Client: Which surface of the target does this nanobody cover? The target is an anti-anti-sigma regulatory factor from Streptomyces.

Target sequence: MTAEPQSAQPGMVITAVDARHAEVTLTGHLSTRVLCDLEEWFDDLRLQRADHWVVDMRGVTRIELACAYALLRAVTAHSGTASICGGRRPVLRTLRRVGLDKAAVIVE

Starting nanobody: QVQLVESGGGLVQAGGSLRLSCAASGFTDSIVVMAWFRRAPGKEREFVAAILWSSGRTFYTDSVKGRFTISRDHAKNTVSLQMNSLRPEDTAVYYCAAVITDRAGGIATMYWGQGTRVTVSA

Predicted structure:
Amino acid sequence: MTAEPQSAQPGMVITAVDARHAEVTLTGHLSTRVLCDLEEWFDDLRLQRADHWVVDMRGVTRIELACAYALLRAVTAHSGTASICGGRRPVLRTLRRVGLDKAAVIVE
Amino acid sequence: QVQLVESGGGLVQAGGSLRLSCAASGFTDSIVVMAWFRRAPGKEREFVAAILWSSGRTFYTDSVKGRFTISRDHAKNTVSLQMNSLRPEDTAVYYCAAVITDRAGGIATMYWGQGTRVTVSA
């Protein structure tokens, strides 16, 4: 296992919240190593109460298939809607492969 | 019914500036993202810029960074694109787009304007 200690760390930050909308930024290599964390990130009450999520993926360098399915599960379990902004082409290809484009609006 | 109406296109010399505007109306819920795309003659439509409606965070394609600025006016439901240092390769039909939630909150849909033409002469 090779560590990348100073590269973009995998993570999520809620960057804006109002009564109806939440904006979140995802970062780093979203690998199976952070799969459980990713699922917990989307359990945040501020996200659960929002009608719409905007997910900024500019900082996501890679997403493994399991994490793309976990994001799909989070979006589909949410009672509202979601948009994806800023994804790199390989990342967006993986999101479309799992069918996320059928559950969320991809701005690209 | 949702309408996006663009304005501000025209003919300009290279190095010049134009400001595009797009007003959204006819929606029953809320705007979450507004964006600009463009289609150059003989090319596929490409992303130019987007702004997140709530926070004002912005996204740009690499070729326009530092030259184009997207902004929004919440009160008028209007997005603008200030285009500076224009080049002949910026010649295109520019389309406004908006992601708008529906009344039930179960679907968000991307809506498109009719486009406004920008021509940048050498």

Consultant: It covers a face of strands and adjoining loops, where the target's nonpolar V54, C85, V105 and V107 lie among charged residues such as D18, E23 and D56. Numbering is sequential along each chain, with no antibody scheme. All structures and binding effects here are computed predictions, not laboratory measurements.

Client: Would S30->N in CDR1 with R57->T in CDR2 leave the nanobody binding any differently?

Consultant: No, the prediction is essentially unchanged. Binder position 30 gives up its hydrogen bond to target H21, and position 57 loses its salt bridge with target D56. Removing the arginine also takes a positive charge away from target R58, which may compensate. The starting design remains the parent sequence, the best so far, on which each mutant is built.

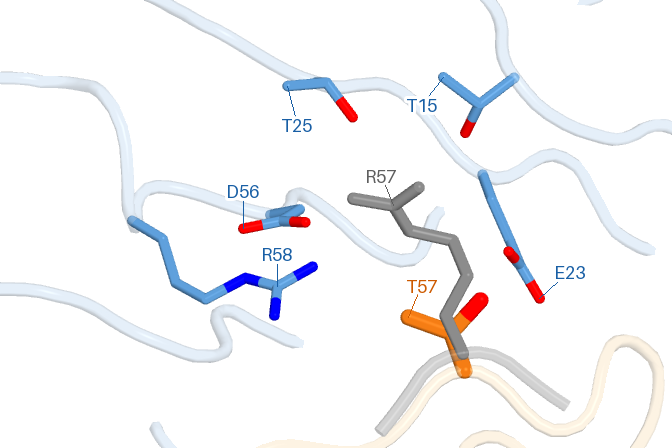
R57->T near target E23, D56 and R58, with the old side chain gray, the new one orange and target residues blue. Each close-up shows one of several predicted models, with close polar atoms joined by dashes; a bond that most other predictions lack is treated as absent in the text.

Client: Does the F59->D mutant outperform the parent sequence?

Consultant: No, it is predicted to underperform badly. In CDR2, F59 rests against target D56, R58, C85 and G86, whereas the mutant has no reliable placement. Aspartate probably sacrifices the ring's broad packing while bringing negative charge toward target D56.

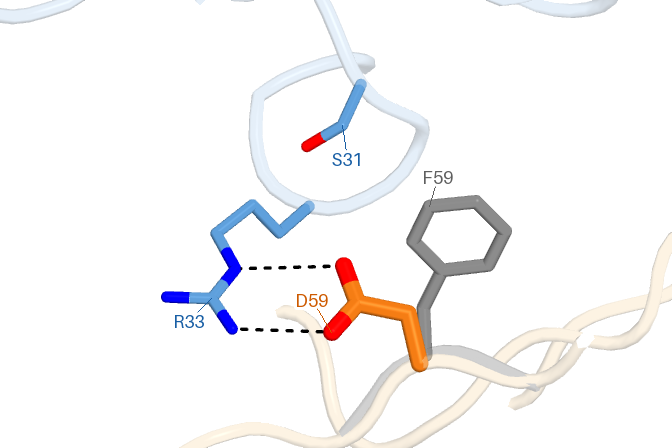
F59->D with target S31 and R33, the old binder overlaid on the new pose.

Client: If S55->N were built, would it beat the parent sequence?

Consultant: Probably not; it is expected to fall far short. S55 in CDR2 makes backbone and side-chain hydrogen bonds to target E23. No dependable binding mode emerges with asparagine, which may be too long for that geometry.

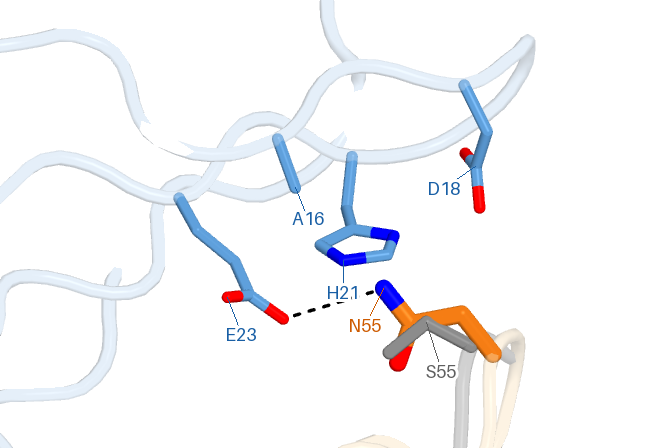
S55->N with target D18, H21 and E23, the old binder overlaid on the new pose.

Client: Is L52->H with S55->H an upgrade?

Consultant: No, a large predicted downgrade. These CDR2 mutations replace both the leucine lying against target E23 and V54 and the serine bonded to E23. The resulting complex is uncertain, and this mutant cannot apportion the blame.

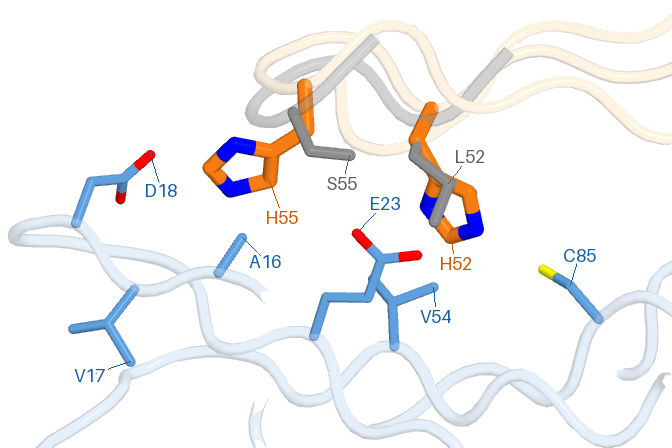
L52->H and S55->H near target D18, E23, V54 and C85.

Client: What's the likely effect of S30->N alone?

Consultant: A loss in predicted binding. The binder trades its hydrogen bond to target H21 for packing against target R20, apparently a poor exchange. Since the earlier double mutant holds level, R57->T may offset this cost.

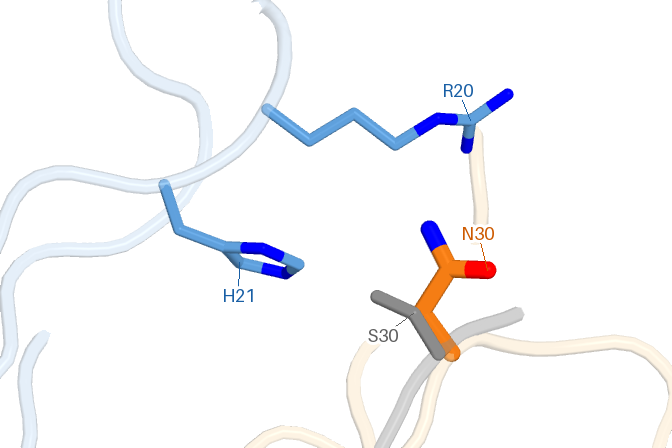
S30->N beside target R20 and H21.

Client: Would R57->W change how the nanobody binds?

Consultant: Yes, it is predicted to bind far more weakly, with no convincing placement. Losing the salt bridge to target D56 seems an insufficient explanation, because threonine also loses it and is tolerated alongside S30->N. Tryptophan's bulk is the likelier problem.

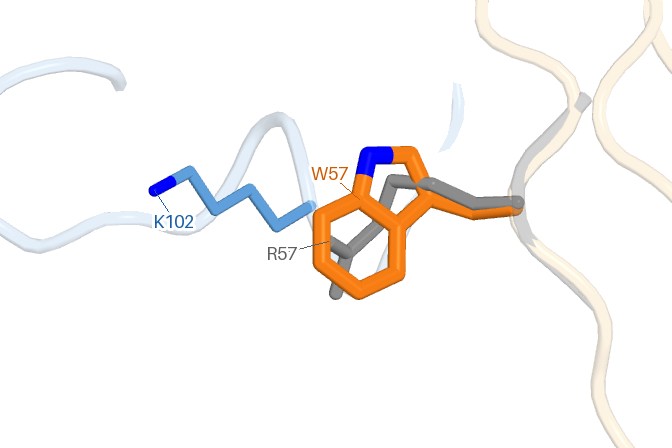
R57->W with target K102, the old binder overlaid on the new pose.

Client: Does S54->D in CDR2 outperform the parent sequence?

Consultant: No, it underperforms in the prediction. Serine hydrogen-bonds to target D18. Aspartate bonds to target H21 instead, and binder F37 gains contact with target V107, but the new negative charge sits near target D18 and E23. Repulsion plausibly outweighs those gains.

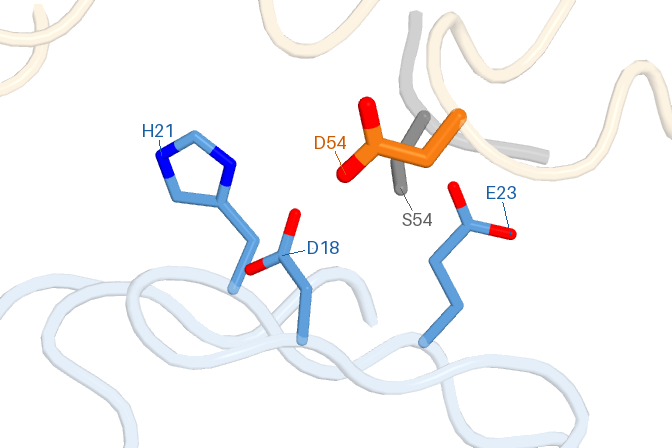
S54->D among target D18, H21 and E23.

Client: Would a mutant with only L52->H beat the parent sequence?

Consultant: Probably not; its computed binding falls far short. Leucine's packing against target E23 and V54 gives way to an unsettled complex even with binder S55 intact. A polar, rigid ring seems ill suited to this spot.

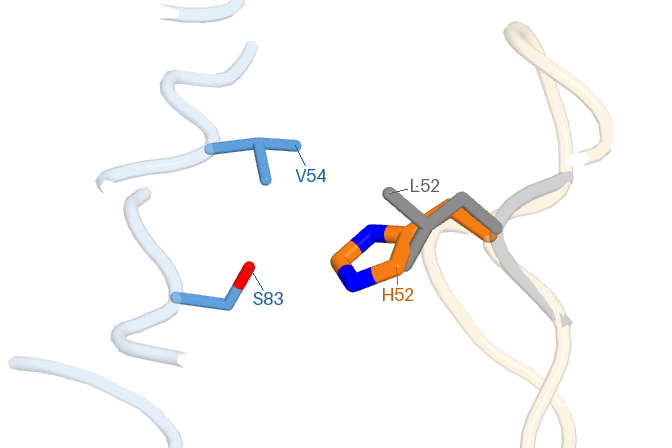
L52->H with target V54 and S83, the old binder overlaid on the new pose.

Client: Is M110->G in CDR3 an upgrade?

Consultant: No, it is modelled as a severe downgrade. Methionine covers target V105 and V107. Glycine has no side chain to bury that nonpolar patch, which may be why no trustworthy arrangement appears.

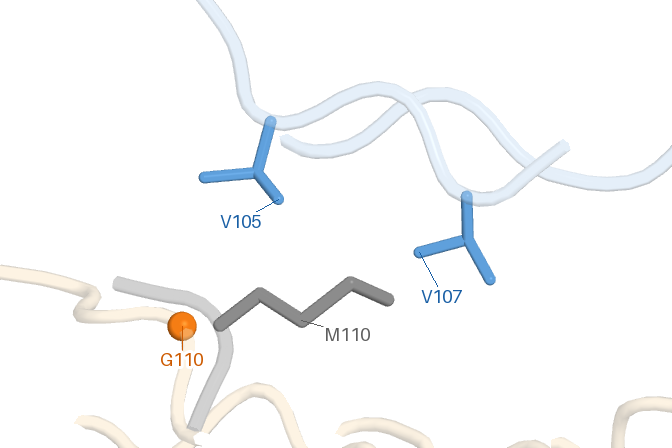
M110->G beside target V105 and V107.

Client: What should I expect from V32->A in CDR1 with I107->T in CDR3?

Consultant: A gain in predicted binding. Valine presses against target H21 and H52, while alanine only grazes them and target V54. Binder position 107 just brushes target T81 either way. Binder S54 gains a backbone hydrogen bond to target E23, perhaps through slight reseating, but neither mutation can be credited alone. Both join the parent sequence.

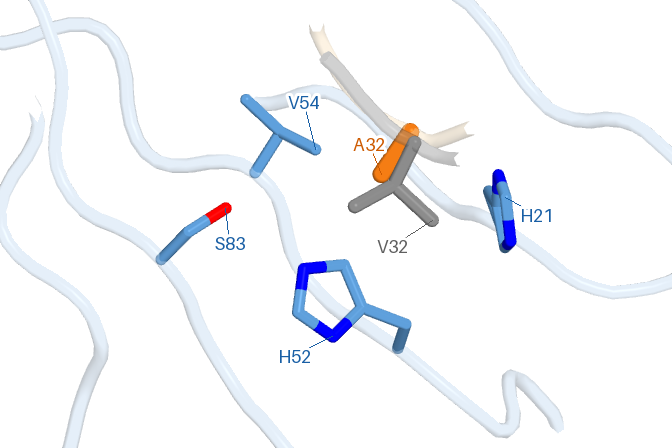
V32->A near target H21, H52, V54 and S83.

Client: Would D29->S in CDR1 make any difference to binding?

Consultant: No, essentially none is predicted. The salt bridge to target R20 disappears, as does one between binder R103 and target D51, and serine finds no lasting partner. These pairs may add little because water competes for their charges. The parent sequence keeps D29.

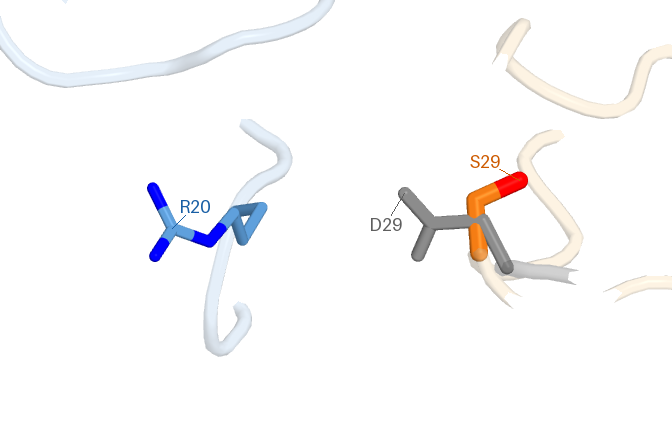
D29->S beside target R20.

Client: Does the V33->I mutant outperform the parent sequence?

Consultant: Yes, it is predicted to. In CDR1, valine touches target V54 and C85, while isoleucine contacts just V54. Its extra carbon might fill the space better, though the contacts alone don't explain the gain. The mutation is carried forward.

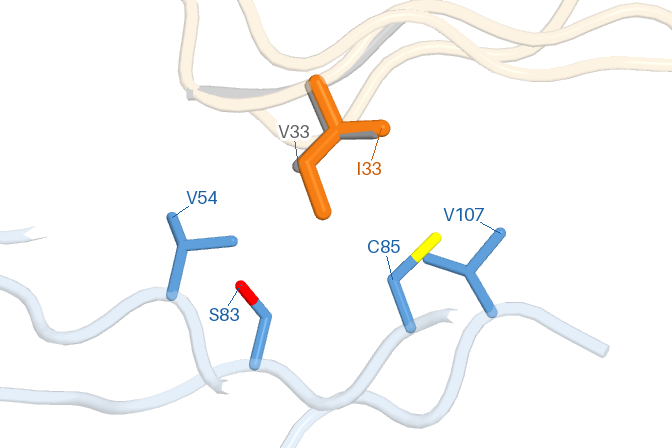
V33->I near target V54, S83, C85 and V107.

Client: Assuming I33->N were built, would it beat that new parent sequence?

Consultant: Probably not; predicted binding drops sharply. Asparagine hydrogen-bonds to target S83 and touches C85, but loses the packing on target V54. A polar amide probably pays more to shed water here than its bond returns.

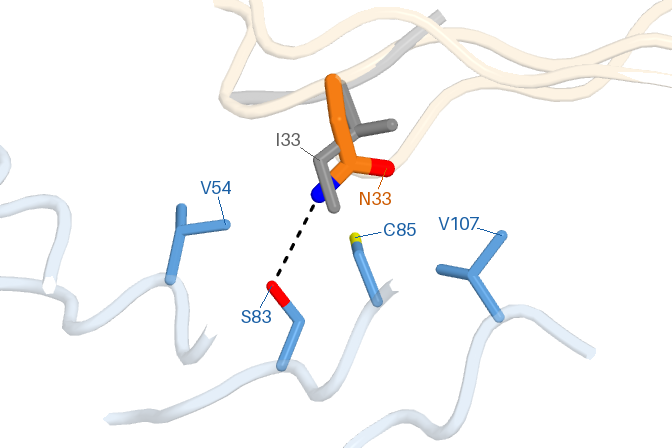
I33->N near target V54, S83, C85 and V107.

Client: Is V99->W in CDR3 an upgrade?

Consultant: No, a large downgrade is expected. Valine sits against target V105, and the tryptophan mutant cannot be placed with confidence. Both residues are hydrophobic, so lack of room is the likely cause.

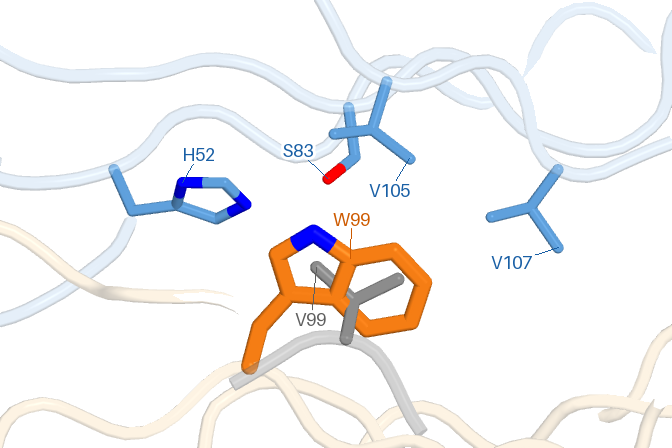
V99->W near target H52, S83, V105 and V107.

Client: What's the likely effect of A108->Y, also in CDR3?

Consultant: A large loss in modelled binding. Alanine nestles against target T81, whereas tyrosine reaches target D51 and H52. Other contacts shift too: binder S30 loses its bond to target H21, binder S54 gains one, and CDR2 loses packing on target C85 and E23. The big ring seems to displace the binder.

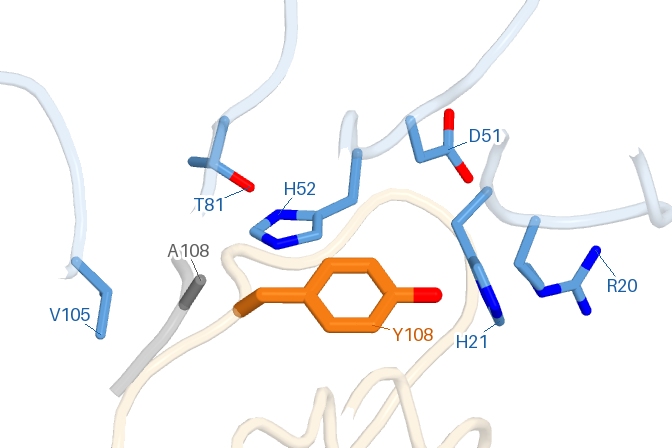
A108->Y near target D51, H52 and T81.

Client: Would S54->I leave the nanobody binding any differently?

Consultant: Yes, more strongly, by prediction. Isoleucine gives up serine's hydrogen bond to target D18 but keeps the backbone bond to E23 and spreads over target A16, V17, D18, H21 and E23. That wider packing, without aspartate's charge, appears to outweigh losing binder S30's bond to target H21 and binder V99's contact with target V105. The mutation is kept.

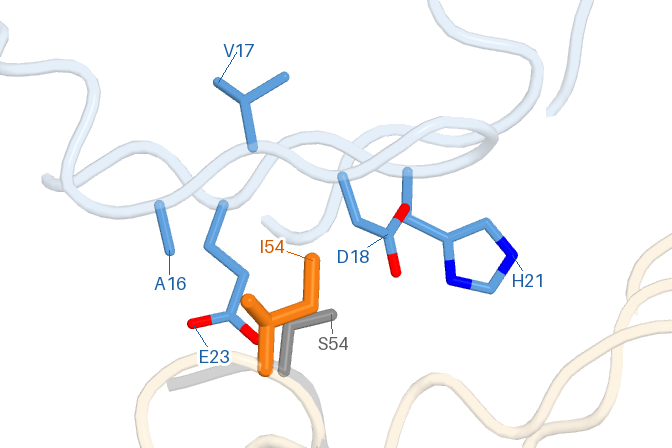
S54->I among target A16, V17, D18, H21 and E23.

Client: Which design is best overall?

Consultant: The one carrying V32->A, V33->I, S54->I and I107->T. It is predicted to bind far better than the start, with a confidently modelled interface.

Its sequence: QVQLVESGGGLVQAGGSLRLSCAASGFTDSIAIMAWFRRAPGKEREFVAAILWISGRTFYTDSVKGRFTISRDHAKNTVSLQMNSLRPEDTAVYYCAAVITDRAGGTATMYWGQGTRVTVSA

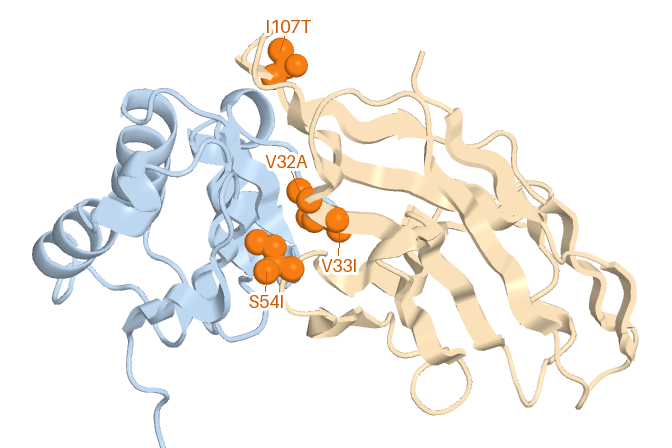
The whole final complex, target pale blue and binder pale orange, with side chains that differ from the start as orange spheres.

Client: So what does this target want from a binder?

Consultant: The predictions favor well-fitted nonpolar side chains: binder I33 and L52 on target V54, I54 across the target's A16 to E23 stretch, F59 by target D56, R58 and C85, and M110 over target V105 and V107. They also favor a small serine at binder position 55, hydrogen-bonded to target E23, and the binder's A32 and T107 as a pair. The salt bridge to target R20 appears dispensable.

On the binder, they disfavor large aromatic rings at 57, 99 and 108, polar replacements at 33 and 52, negative charge at 54 and 59, asparagine alone at 30, and stripping the side chain from 110.